# Fitting a Minibinder to the Helices of a DUF1542 Protein

Our target is a DUF1542 domain-containing protein from Fructobacillus fructosus. The site is a helical surface where alanines, a leucine and an isoleucine form a nonpolar patch among charged and polar side chains.

Here is the target: MDADHKPGTSTDGQKTTQKGNVDAEAKKVSDAIKADTTLTTDEKNAQLAKVEADRIKANQNIDNAADADAINAAEANGKVAIDADHVPGTPTDDYKKTKRVTSMMRPRRCRTPLRRTIR

And here is our starting binder, 92 residues long: SREERRRRVREAKRFFEENGLDFEEAFRRAMNADGDVDAIAEIAAEQRAELGRRRPGDVDDEVQREAMELFLYAVLVVGEALGSDEFAALLQ

The predicted pose of the binder on its target:
Amino acid sequence: MDADHKPGTSTDGQKTTQKGNVDAEAKKVSDAIKADTTLTTDEKNAQLAKVEADRIKANQNIDNAADADAINAAEANGKVAIDADHVPGTPTDDYKKTKRVTSMMRPRRCRTPLRRTIR
Amino acid sequence: SREERRRRVREAKRFFEENGLDFEEAFRRAMNADGDVDAIAEIAAEQRAELGRRRPGDVDDEVQREAMELFLYAVLVVGEALGSDEFAALLQ
Repeated sequence: MDADHKPGTSTDGQKTTQKGNVDAEAKKVSDAIKADTTLTTDEKNAQLAKVEADRIKANQNIDNAADADAINAAEANGKVAIDADHVPGTPTDDYKKTKRVTSMMRPRRCRTPLRRTIR
Repeated sequence: SREERRRRVREAKRFFEENGLDFEEAFRRAMNADGDVDAIAEIAAEQRAELGRRRPGDVDDEVQREAMELFLYAVLVVGEALGSDEFAALLQ
């Protein structure tokens, strides 16, 4: 038996507010990535894409949440993921290994010009 | 809604094609990543970088960001919500 004092009634306003909080966190982190002079252009593009992906997923999780506690958890988890996407000054071997493996796994796109519009 | 999802995919496709990007190929690759958010984000980052290369001086950061956002929404929200039939209809 819990003293549950926060029933999930009428959560539409909470979802709107907490998606706004997620969006604000994503903007803050994206601005930090853009301003980070320790990152290469490729690293910035990768990190900005991760922030945007995590923002979108977090807002979807908020929209799908069934009650106030689930909304709070979705916001908190989303912010944690977004905050982790900015990795300042990362010349690490792990990042380079992952990027190198990805390049090896994707030579197929270099075989043919992919600029043709598919009609 | 289903109507909104279709609109967002068509918007993303139009934006890509107006900027010389191949939306169908990128979307198909991203959907084949089976919800791997890191892999999908990497594809989006490639599109952002490609856009900057194709239109130096004509494309600013806001256009690159919009292309990435439109693509990621199409994949992560619309693609995840679609059944196989709706996905096929949007691309074929």

Every structure and outcome we discuss is computed, and none has been measured.

The binder meets the site with its third and fourth helices. From helix 3, Val37 rests on target Lys57, Ala41 on target Ala49 and Lys50, and Ala45 and Arg48 on target Asn45. From helix 4, Met68, Leu72 and Leu76 cover the nonpolar patch, while Asp61, Glu69 and Glu80 form salt bridges. Each trial makes substitutions in the best binder so far, which we call the parent.

## Helix 3 and the nonpolar face of helix 4

We begin with Glu42Ala and Val75Phe, a pair that scores below the parent. Neither original residue has a steady partner on the target, and the variant cannot be placed reliably, so the contacts do not explain the loss.

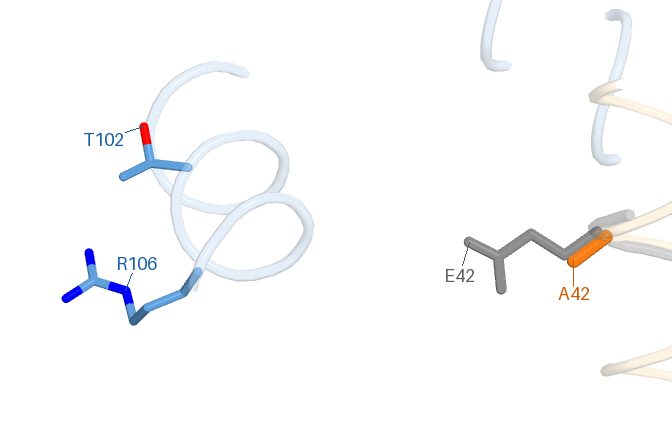
Glu42Ala is shown with target Thr102 and Arg106, with the old side chain in gray, the new one in orange and the target's residues in blue. Dashes in these pictures mark polar contacts in a single prediction; the text follows the consensus of the predictions, so the two can differ.

Next come Ala45Arg and Glu80Ala, predicted to destabilize the complex greatly. In the parent, Ala45 sits against target Asn45 and Glu80 pairs with target Lys57. The variant has no dependable pose. Arginine may crowd a close approach, and alanine cannot keep the salt bridge, but we cannot separate those effects.

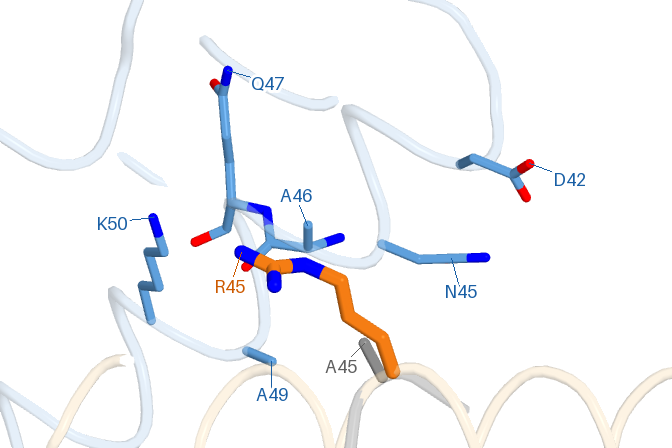
Ala45Arg is overlaid on the parent's pose, near target Asp42, Asn45, Ala46 and Ala49.

Leu72Val with Leu76Ile is computed to be strongly unfavorable. Leu72 normally lies on target Glu52 and Ala53, and Leu76 on target Ala53 and Ile56. Where the replacements sit is uncertain. Both are still nonpolar, but they branch nearer the backbone, which suggests that leucine's shape or its preference for helices matters here.

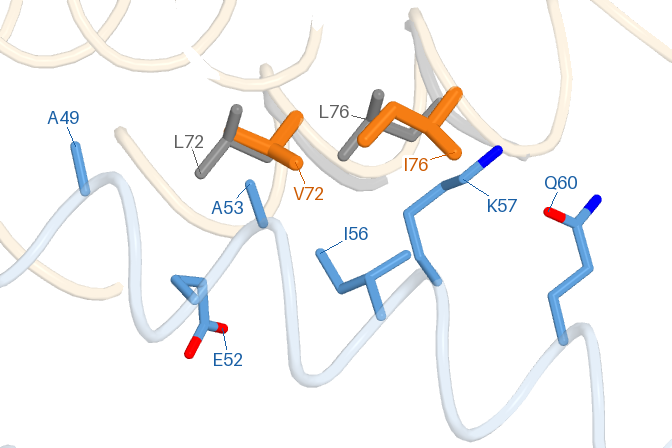
Leu72Val and Leu76Ile are laid onto the parent's pose beside target Glu52, Ala53 and Ile56.

The fourth trial combines Asp22Tyr, Ala41Asn and Glu42Asp, and scores far below the parent. Of the original residues, only Ala41 has steady contacts, with target Ala49 and Lys50. A larger, polar asparagine may fit poorly there, though we have no trustworthy pose to check.

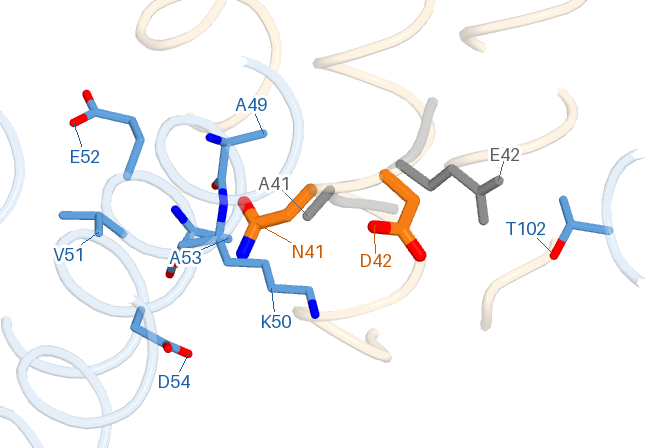
Ala41Asn and Glu42Asp appear on the parent's pose with target residues including Ala49, Lys50 and Ala53.

With Met68Trp and Leu76Glu, the prediction is a much less stable complex. The parent's Met68 covers target Leu48 and Ala49, and its Leu76 covers Ala53 and Ile56. No clear arrangement emerges for the variant. A bulky ring at one end of the patch and a charge at the other are both plausible causes.

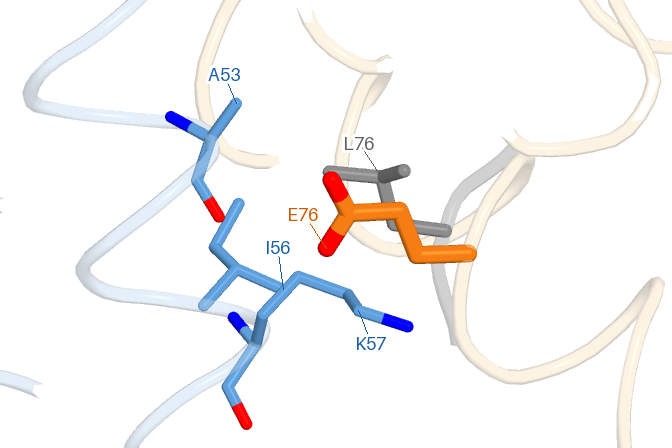
Leu76Glu is superimposed on the parent's pose with target Ala53, Ile56 and Lys57.

## The margins of the patch

Now take Glu46Asp, Ala49Leu and Val77Arg, which together are computed to be very unfavorable. Binder Glu46 has no steady contact, binder Ala49 just brushes target Asn45, and Val77 grazes target Ile56 and Gln60. Larger side chains may not fit these margins, but the variant's placement is too uncertain to tell.

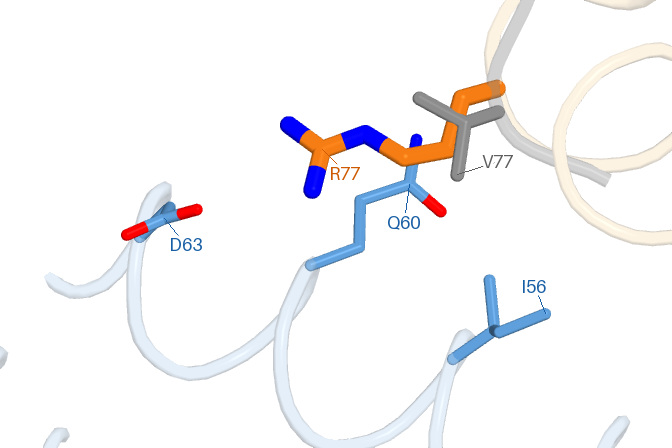
Val77Arg is drawn on the parent's pose with target Ile56, Gln60 and Asp63.

Arg29Gln, Glu50Arg and Tyr73Phe score below the parent. Binder positions 29 and 50 lack steady contacts before and after, and the ring at 73 only skims target Ile56, with or without its hydroxyl. The contacts offer no explanation.

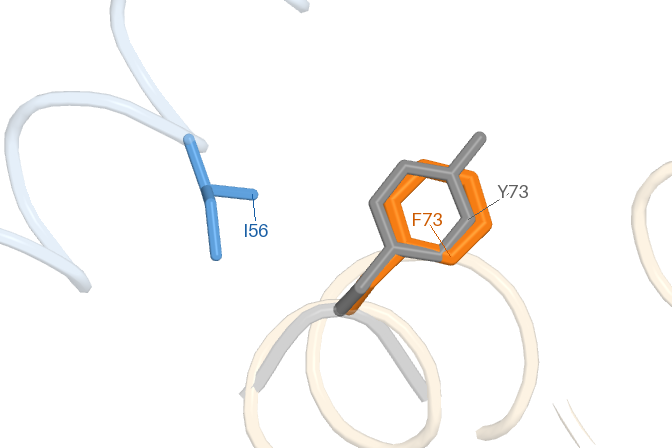
Tyr73Phe is shown beside target Ile56.

The combination of Glu24Arg, Arg48Leu and Leu76Pro is predicted to be severely destabilizing. Glu24 has no regular partner, but Arg48 leans on target Asn45 and Leu76 lies on the nonpolar patch. The new pose is unresolved. Proline is a reasonable suspect, since it lacks the backbone hydrogen that a helix uses for bonding.

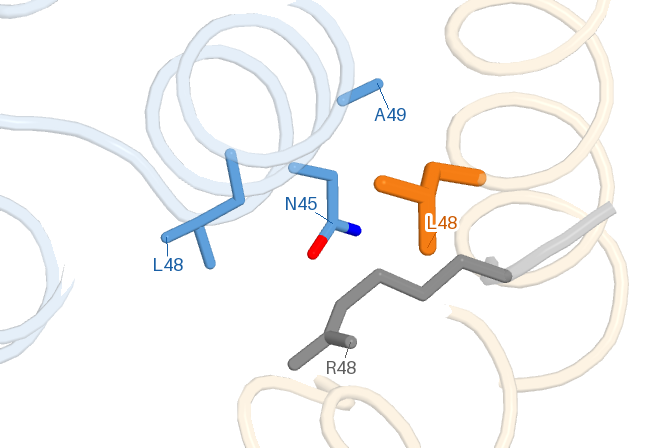
Arg48Leu appears with target Asn45, Leu48 and Ala49.

Glu25Asp, Arg29Tyr and Glu69Ala come in far below the parent. Among the original residues, only Glu69 steadily engages the target, lying against the like-charged Glu52 and forming a salt bridge with Arg55. Alanine would remove the repulsion but also give up the bridge and probably the packing. Without a reliable pose, that remains an inference.

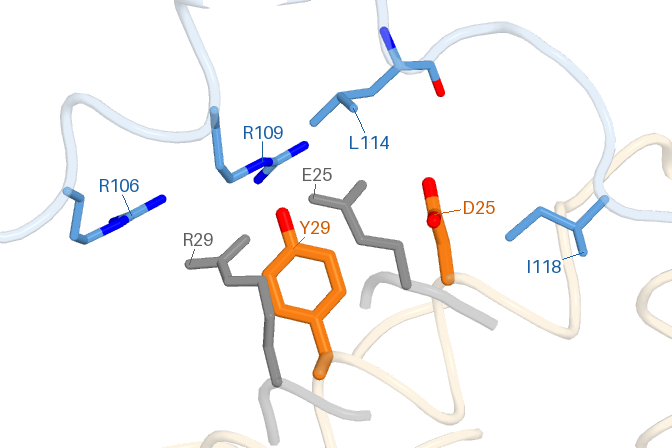
Arg29Tyr and Glu25Asp are overlaid on the parent's pose with target Arg106, Arg109, Leu114 and Ile118.

For Val37Ala and Ala44Leu, the computed result is highly unfavorable. Val37 originally rests on target Lys57, while Ala44 only just reaches target Ala49. The variant finds no well-defined position, perhaps because one substitution takes away packing while the other adds bulk where the helices run close.

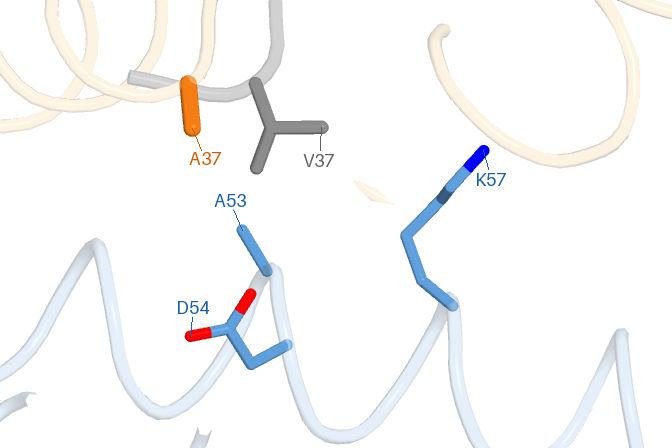
Val37Ala is laid onto the parent's pose near target Ala53, Asp54 and Lys57.

## Around target Asn45

Glu24Met with Arg48Tyr scores about level with the parent. Binder position 24 still has no steady partner, and tyrosine lies against target Asn45 as arginine does. The pose shifts, so that binder Leu72 trades target Ala53 for Ala49 and Leu76 gains a backbone hydrogen bond to target Gln60. Meanwhile, binder Asp38 approaches the like-charged target Asp54, and Glu69 loses its bridge to target Arg55. These changes may cancel out, and the starting design remains the parent.

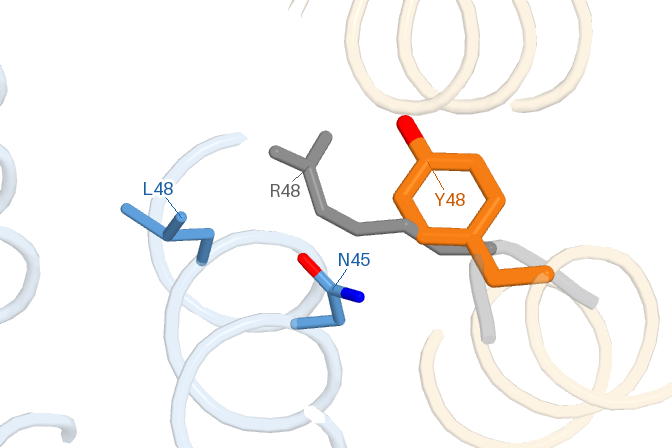
Arg48Tyr is shown with target Asn45 and Leu48.

Ala49Ser with Asp60Ser is predicted to stabilize the complex greatly. Where binder Ala49 hardly reaches target Asn45, serine forms hydrogen bonds to both Asn45 and Asp42 of the target. Binder position 60, in a loop, has no steady contact either way. Elsewhere, Leu76 gains the backbone bond to target Gln60 and Glu69 loses target Arg55, but those changes also occur in the previous trial without net benefit. A small hydroxyl meeting polar partners is therefore the likeliest explanation, although it is not tested alone. We carry both substitutions forward in a new parent.

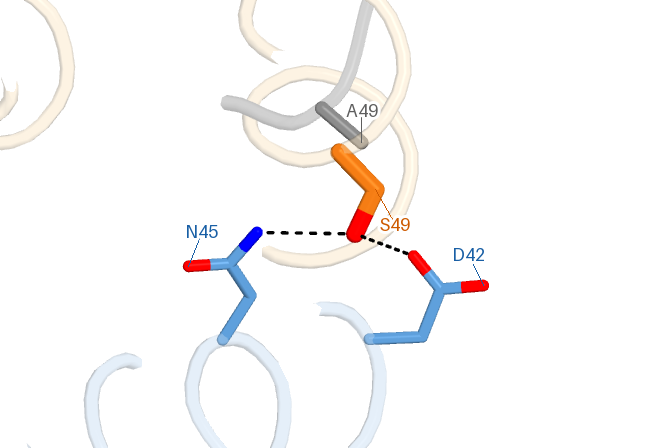
Ala49Ser is shown with target Asp42 and Asn45.

## Helix 4 against target Lys34 and Glu52

On this background, Asp38Asn, Asp61Tyr and Met68Phe score far below the parent. Binder position 38 keeps its faint contact with target Lys50. Tyr61 lies on target Lys34 and Leu48, replacing aspartate's salt bridge to that lysine. Phe68 gives up methionine's contact with target Ala49 and merely grazes Glu52. The binder also shifts, and its Arg48 loses a hydrogen bond to target Asn45. The new rings seem a poor exchange for what is lost.

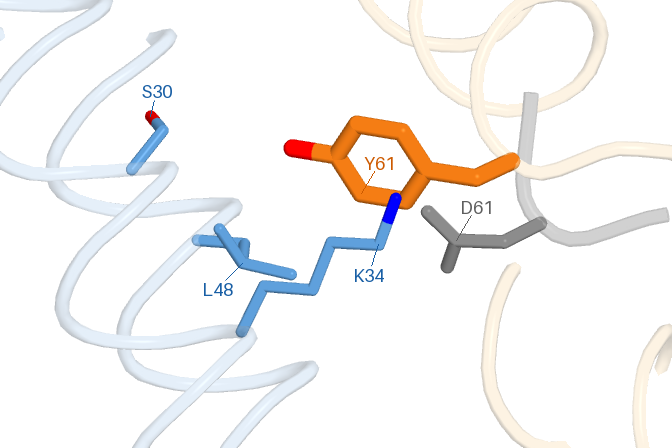
Asp61Tyr appears with target Ser30, Lys34 and Leu48.

Glu69Asp and Tyr73Trp are computed to be unfavorable. Aspartate still sits against target Glu52, so the like charges remain close. Tryptophan makes fuller contact with target Ile56 than tyrosine does, which leaves the loss without a clear explanation. More contact does not guarantee a better prediction.

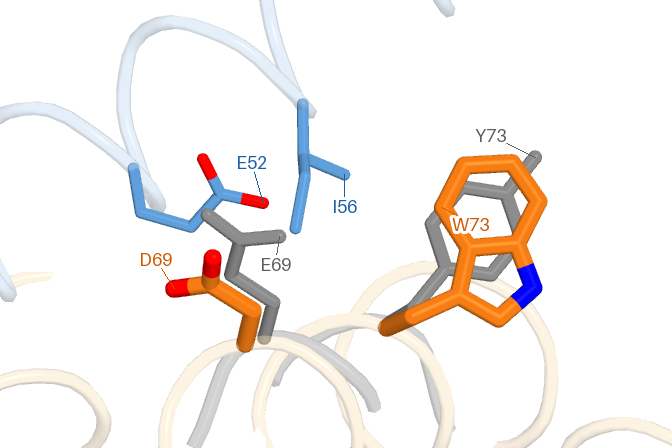
Glu69Asp and Tyr73Trp are shown with target Glu52 and Ile56, with the parent laid onto the new pose.

Arg65Gln, Glu69Asn and Val77Thr score above the parent. Gln65 forms a hydrogen bond to target Lys34, whereas arginine has no steady partner. Asn69 keeps the contact with target Glu52 without the negative charge, and Thr77, like valine, only brushes target Ile56 and Gln60. Neutral amides plausibly suit these charged neighbors, though no single substitution can take the credit. All three join the parent.

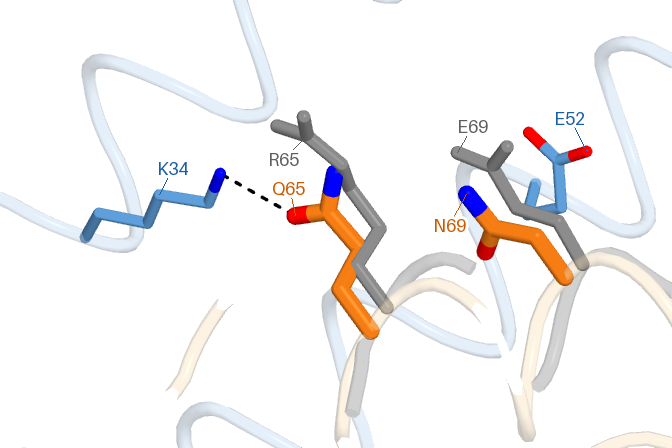
Glu69Asn and Arg65Gln are shown with target Glu52 and Lys34.

## Across both contact helices

Ala26Pro, Arg48Phe and Glu80Pro are predicted to destabilize the complex sharply. Phe48 still lies on target Asn45 but cannot make arginine's hydrogen bond. Pro80 loses the hydrogen bond that Glu80 now makes to target Gln60, and binder Gln65 loses its bond to target Lys34. Position 26 has no steady contact in either design, but both prolines fall in binder helices and may distort them.

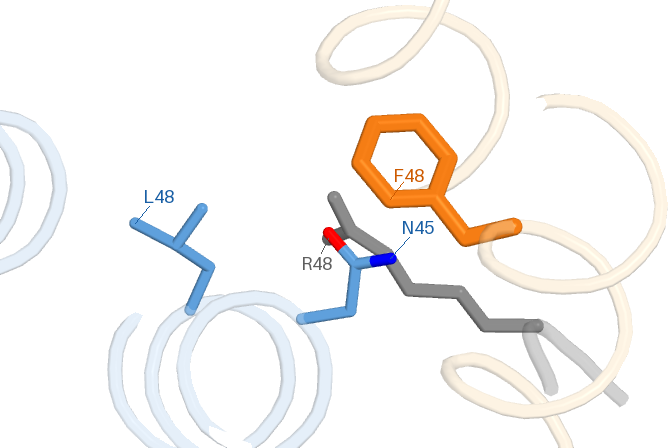
Arg48Phe is drawn beside target Asn45 and Leu48.

Ala45Ile together with Met68Ile scores far below the parent. Binder position 45 moves from target Asn45 and Ala46 to Ala46 and Ala49, while Ile68 loses methionine's hold on target Leu48 and Ala49. In the shifted pose, binder Leu72 gains target Ala53, but Ser49 and Gln65 lose their hydrogen bonds. Altered packing appears to pull the polar contacts out of register.

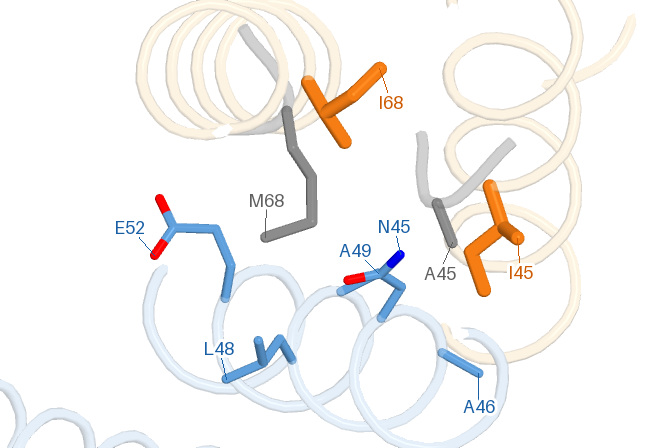
Ala45Ile and Met68Ile appear with target Asn45, Ala46, Leu48, Ala49 and Glu52.

## The whole interface

Our best design is the one from trial 15, carrying Ala49Ser, Asp60Ser, Arg65Gln, Glu69Asn and Val77Thr. It scores far above the start, and its interface is predicted with confidence.

Here is its sequence: SREERRRRVREAKRFFEENGLDFEEAFRRAMNADGDVDAIAEIAAEQRSELGRRRPGDVSDEVQQEAMNLFLYAVLTVGEALGSDEFAALLQ

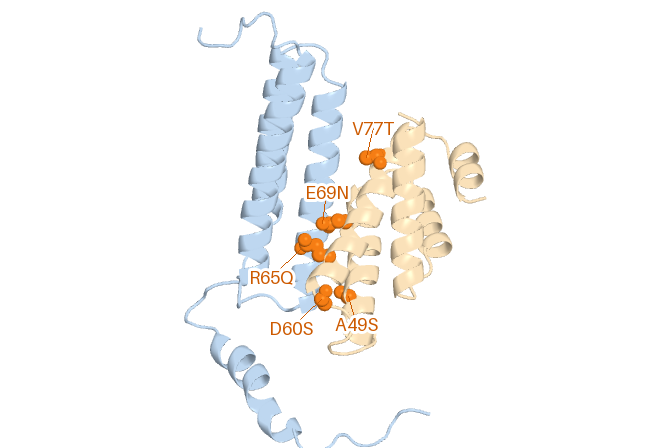
The final complex shows the target in pale blue and the binder in pale orange, with side chains that differ from the start as orange spheres.

So what does this target want? At the center, the predictions favor a closely fitted nonpolar face: binder Met68 on target Leu48 and Ala49, Leu72 on Ala49 and Glu52, Leu76 on Ala53 and Ile56, and Tyr73 on Ile56. On helix 3, they favor keeping Val37 against target Lys57 and small alanines at 41 and 45.

Around that center, they favor hydrogen bonds and compatible charges. Binder Ser49 bonds to target Asp42 and Asn45, supported by Arg48 on Asn45 and a salt bridge from binder Arg53 to Asp42. The neutral amides Gln65 and Asn69 meet target Lys34 and Glu52, while Glu80 and a backbone bond from Leu76 engage target Gln60.

Because the substitutions come in groups, the cautions are tentative. The predictions argue against bulk at binder positions 41 and 45, rings or branching at 68, replacing the leucines at 72 and 76, an acid facing target Glu52, and proline within the helices.